The target is a bacterial lipocalin-like domain-containing protein. The site spans several of its strands, the loops beside them and short helical segments.

Target sequence: MTSLQITDSKGKKADVPYSGQVIFSQSGTLSVQAMDPDPAAKPTTYTANGYEAYFGPVAIDEEKSTFTITVESSLVRDLIGQELQRVFEVAGDQLVITPVDPKEGWRVTYERL

Starting minibinder, 82 residues: GLSAEQQKKFEEIIKAAEEAIAEAKKEGEDLSDETLLKLQKAGRDSEQFLNKNKDKLSEAQKAKLEKVKDELLALIPPYPPQ

All structures were computed, and each mutation's effect on binding was judged by a model's scoring of the interface rather than by experiment.

At the start, binder helix 2 lay along the target's K42 to T45 loop and reached target L79, Q82 and E83. Helix 3 faced the target's charged D101, K103 and E104, while the proline-rich tail lay against target Y46 and W106. Each design was made from, and compared with, the best one so far, called the template.

## Design 1: positions 33 and 41

D to Y at position 33, with K to R at position 41, was inferior by the score. In helix 2, D33 had rested against target K42 and P43 and formed a salt bridge with that lysine, whereas K41 only grazed target T45 and D78. No reliable pose emerged. Losing the charge pair may have mattered, but the two mutations could not be separated.

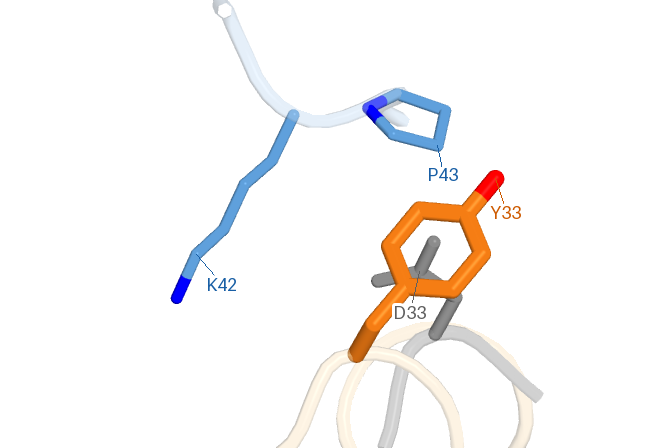
D to Y at position 33, with the old side chain in gray, the new one in orange, and target K42 and P43 in blue. The close-ups each come from a single predicted structure, whose polar contacts are dashed; the text counts only contacts that most of the models share.

## Design 2: position 82

Q to N at position 82 left the score essentially unchanged, and the template stayed. Either terminal residue touched target V108 and hydrogen-bonded through its backbone to target E52 and Y54. Backbone bonds would plausibly be indifferent to a shorter side chain.

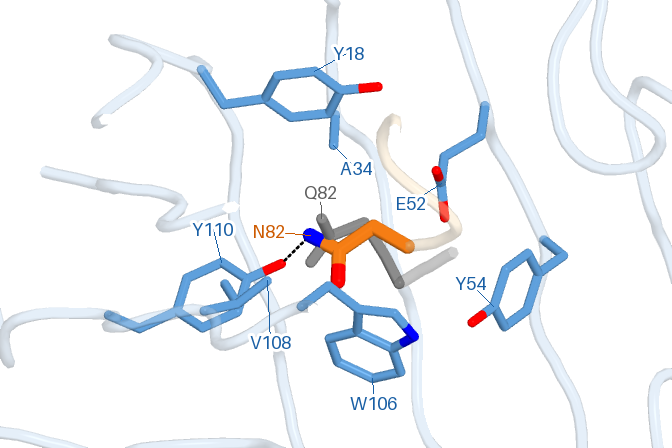
Q to N at position 82, among target residues including E52, Y54 and V108.

## Design 3: positions 33 and 37

With D to M at position 33 and L to F at position 37, the modelled interface deteriorated. Binder L37 had sat against target P43 and T44, one helical turn from the D33 salt bridge. The mutant could not be placed with confidence, so the lost charge and the bulkier ring both remained suspects.

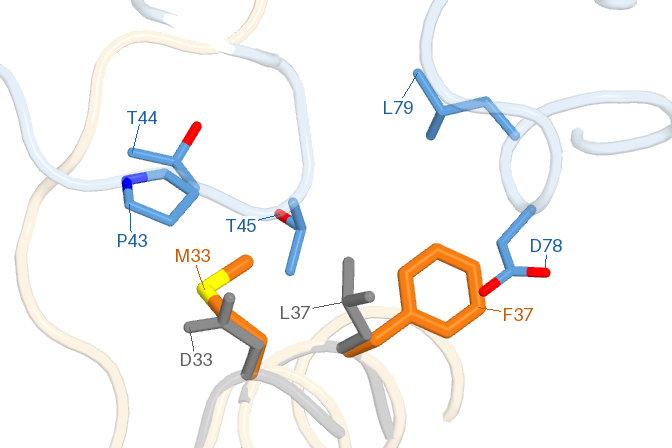
D to M at position 33 and L to F at position 37, with the old binder laid onto the new pose near target P43, T44 and T45.

## Design 4: position 11

E to N at position 11 made no appreciable difference to the score and was not kept. Neither side chain at this helix 1 position contacted the target consistently, which probably explained the tolerance.

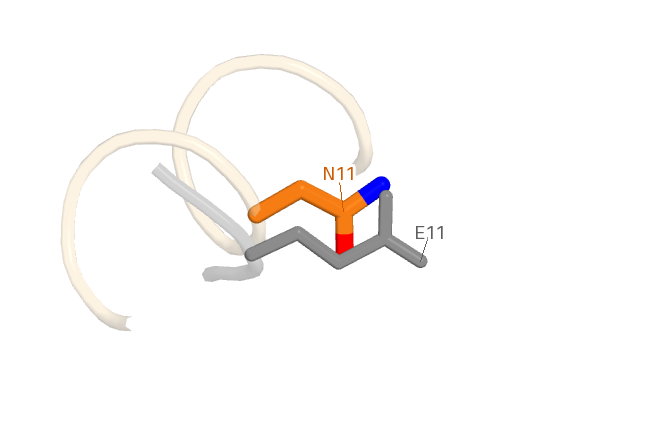
E to N at position 11, with no target residue near enough to draw.

## Design 5: positions 37 and 41

Combining L to P at position 37 with K to E at position 41 gave an inferior design by the score. There was no trustworthy pose to inspect. Proline could have distorted helix 2 where leucine had met target P43 and T44, and glutamate might have been repelled by target D78.

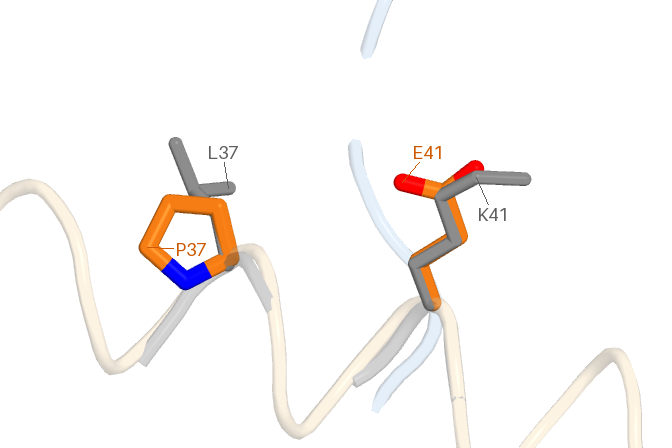
L to P at position 37 and K to E at position 41, with the old binder overlaid on the new pose and no target residue within drawing range.

## Design 6: position 37

On its own, L to R at position 37 made the modelled interface deteriorate. Leucine's contacts with target P43 and T44 gave way to an uncertain placement of the binder. Together with the phenylalanine and proline designs, this suggested that the spot suited a moderately sized, helix-compatible, nonpolar side chain.

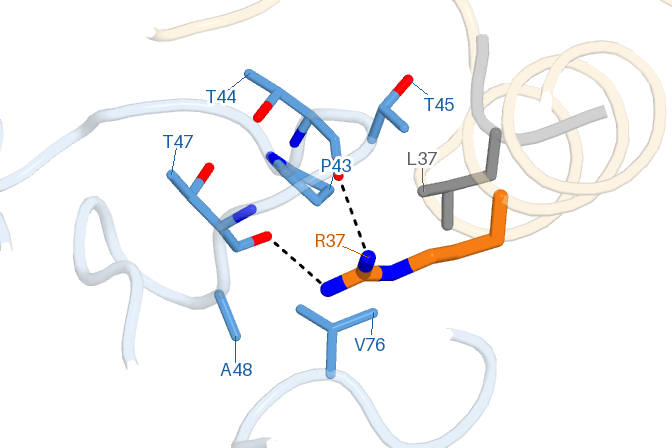
L to R at position 37, near target P43, T44 and T45.

## Design 7: positions 48 and 50

Q to N at position 48, together with L to R at position 50, was far superior by the score. Binder Q48 had leaned on target Q82 and hydrogen-bonded to the backbone of target E83; the shorter N48 bonded to target Q82 instead. L50 had lacked a steady partner, but R50 formed a salt bridge with target D101, bringing positive charge from helix 2 to an acidic patch.

Elsewhere, binder E66 paired with target K103 and binder K69 met target E104, although binder E47 came close to the like-charged target D101. Binder L37 lost target P43, and binder R44 lost contacts with target T45. The new salt bridge was an attractive explanation, but this comparison could not divide the credit. Both mutations entered the template.

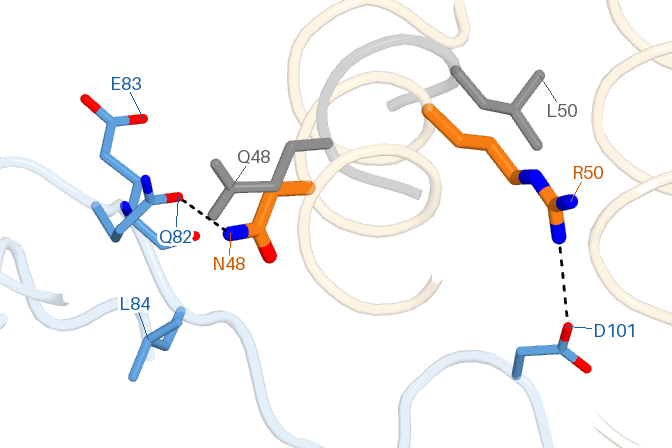
Q to N at position 48 and L to R at position 50, with target Q82, E83, L84 and D101.

## Design 8: position 81

The modelled interface deteriorated with P to G at position 81, so the template kept its proline. That ring had lain against target W106, whereas glycine made a backbone hydrogen bond to target R86. In this tail, the bond apparently did not repay the loss of nonpolar contact and stiffness.

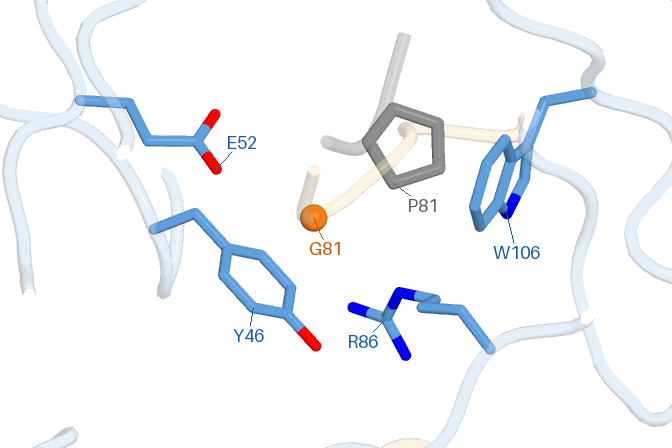
P to G at position 81, with target Y46, E52, R86 and W106.

## Design 9: position 78

P to E at position 78 proved superior by the score and was carried forward. In the template, P78 had touched target D8; E78 lay against target I6. Binder L37 regained target P43, while binder Y79 and P80 picked up target E104 and Y46, respectively. Since the glutamate made no salt bridge, the benefit may have come from letting the tail settle differently.

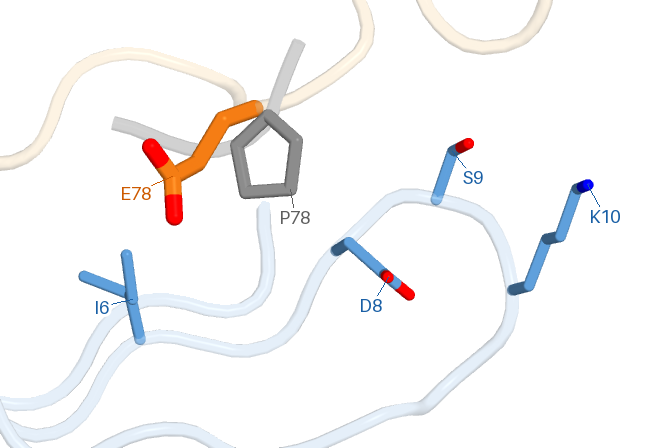
P to E at position 78, beside target I6, D8, S9 and K10.

## Design 10: positions 44 and 80

When R to V at position 44 accompanied P to A at position 80, the modelled interface deteriorated sharply. Binder R44 had hydrogen-bonded to target T45 and stretched across target Y46, L79 and Q82, while binder P80 had rested on target T44 and Y46. No dependable pose remained. Valine lacks arginine's reach and side-chain hydrogen bonding, a likely cost, though losing the proline could also have contributed.

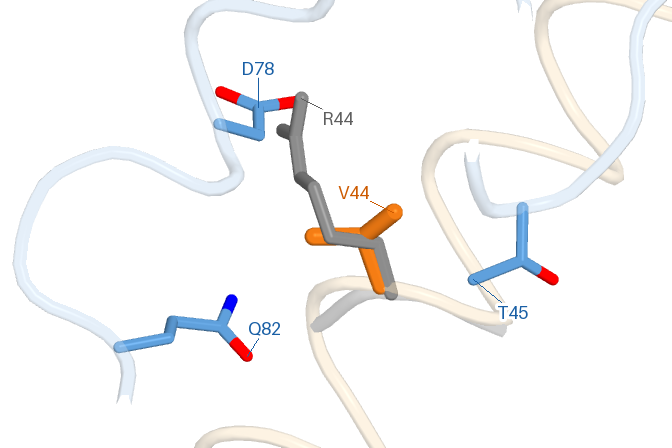
R to V at position 44, with the old binder superposed on the new pose near target T45, D78 and Q82.

## Design 11: positions 47 and 50

E to H at position 47 plus R to E at position 50 was far inferior by the score. Binder E47 had been uncomfortably near target D101 and E104; histidine touched both and hydrogen-bonded to the latter. At position 50, however, the salt bridge to target D101 became a meeting of like charges. Binder K69 also lost target E104, and binder K52 lost its packing against target E83. The charge reversal plausibly outweighed any relief from histidine, but neither was tested alone.

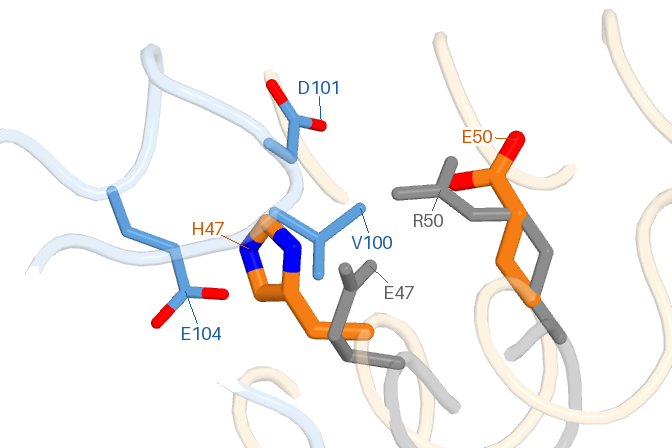
E to H at position 47 and R to E at position 50, with target V100, D101 and E104.

## Design 12: position 54

After K to R at position 54, the score was about level and the template was retained. The lysine in helix 2 had no consistent contact, and arginine merely brushed target V100, as might be expected of a conservative swap at the rim.

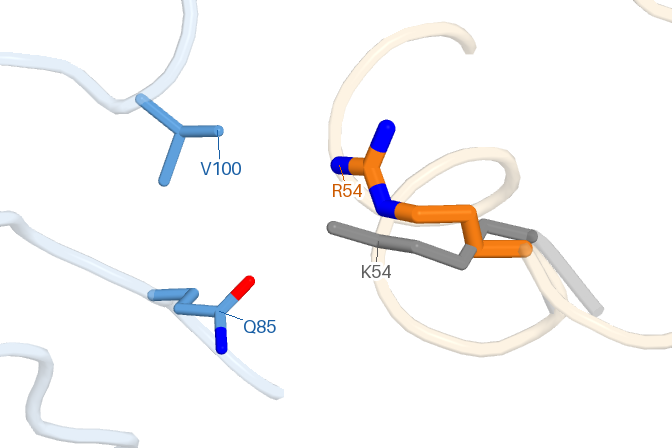
K to R at position 54, near target Q85 and V100.

## Design 13: position 73

L to Y at position 73 caused a large deterioration in the modelled interface. This helix 3 leucine had rested on target K103. Tyrosine kept that contact and added packing and hydrogen bonds with target D101 and E104, while binder K41 gained a salt bridge to target D78. However, binder L37, K69 and P80 lost their packing against target P43, E104 and Y46, respectively. The larger ring may have won local contacts at the expense of the overall fit.

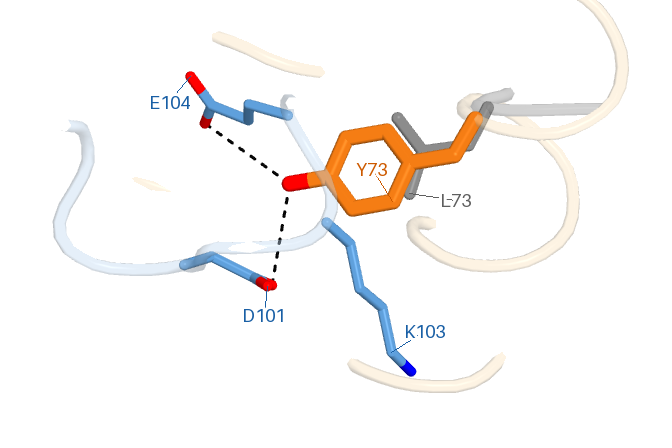
L to Y at position 73, with target D101, K103 and E104.

## Design 14: position 48

The reversion N to Q at position 48 was inferior by the score, so asparagine stayed. Both amides hydrogen-bonded to target Q82, and glutamine also touched target E83, so the contacts did not explain the result. It did show that the model preferred asparagine here with R50 held constant.

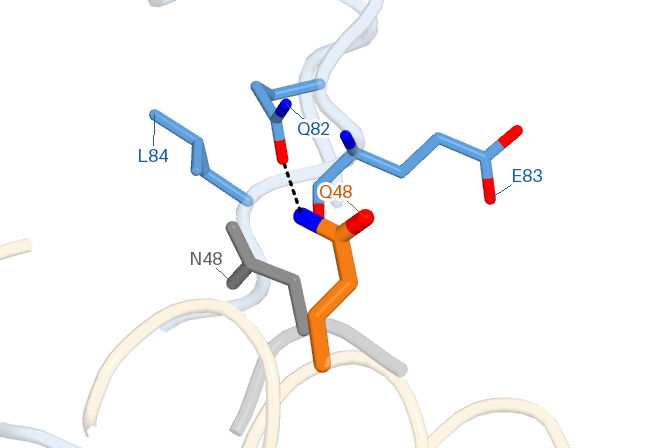
N to Q at position 48, beside target Q82, E83 and L84.

## Design 15: position 40

By the score, Q to F at position 40 was markedly inferior. From helix 2, Q40 had fitted against target T44 and T45 and hydrogen-bonded to the latter's backbone. The mutant's pose was unresolved. A phenyl ring cannot make that bond, and its bulk may also have crowded the loop.

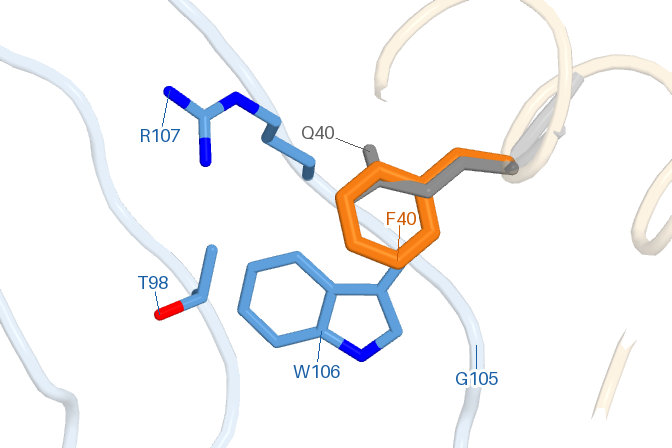
Q to F at position 40, with the old binder laid onto the new pose near target T98, G105, W106 and R107.

## Design 16: positions 81 and 82

With P to G at position 81 and Q to N at position 82, the modelled interface improved, and both joined the template. Binder P81 had contacted target L4 and W106, whereas glycine only skimmed target Y46, E52 and W106. Binder Q82 had hydrogen-bonded to target Y46 and R86; N82 bonded to target Y54 and R86 and still lay against target Y46.

Singly, on earlier templates, the glycine had been inferior and the asparagine neutral. Perhaps glycine's flexibility paid off only when it helped position the shorter amide, though the intervening changes, including E78, could also have mattered.

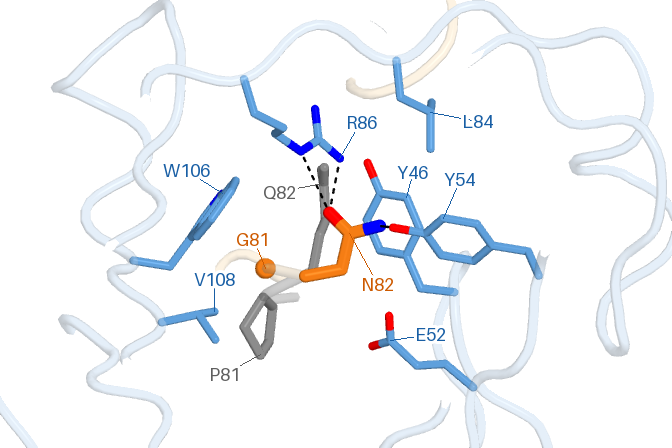
P to G at position 81 and Q to N at position 82, with target residues including Y46, Y54, R86 and W106.

## The resulting binder

Design 16 was the best overall, far superior to the start by the score and with a confidently predicted interface. Its new residues were N48, R50, E78, G81 and N82.

Final sequence: GLSAEQQKKFEEIIKAAEEAIAEAKKEGEDLSDETLLKLQKAGRDSENFRNKNKDKLSEAQKAKLEKVKDELLALIPEYPGN

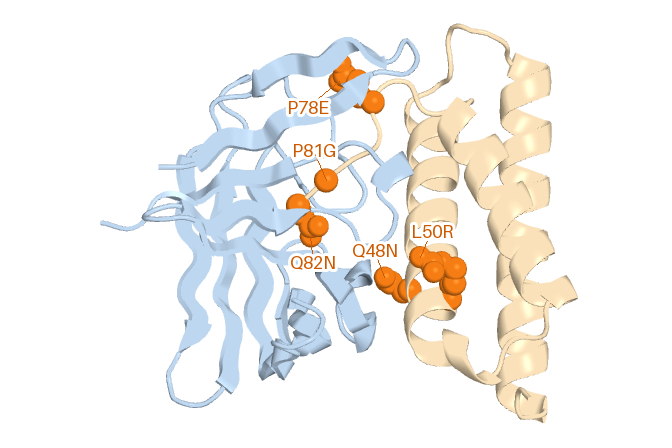
The whole final complex, with the target in pale blue, the binder in pale orange and side chains differing from the start as orange spheres.

## What the predictions favored

Along the target's K42 to Y46 loop, the predictions favored keeping the binder's helix 2 face: an acid at 33, leucine at 37, a hydrogen-bonding amide at 40 and a long, basic arginine at 44. The evidence was most direct for 37 and 40, which were mutated alone.

Farther along, they favored a short amide at 48 for target Q82, together with arginine at 50 near target D101, although that salt bridge was not evident in the final complex. Helix 3 complemented the charged patch, with binder E66, D70 and L73 meeting target K103, and binder K69 pairing with target D101 and E104. The tail did best with glutamate at 78, proline retained at 80 against target Y46, and glycine and asparagine together at 81 and 82.

The predictions argued against aromatic rings at binder positions 40 and 73, arginine at 37, and glycine at 81 on its own. Less directly, paired mutations warned against losing the acid at 33, putting proline or phenylalanine at 37, shortening 44 or placing an acid at 50.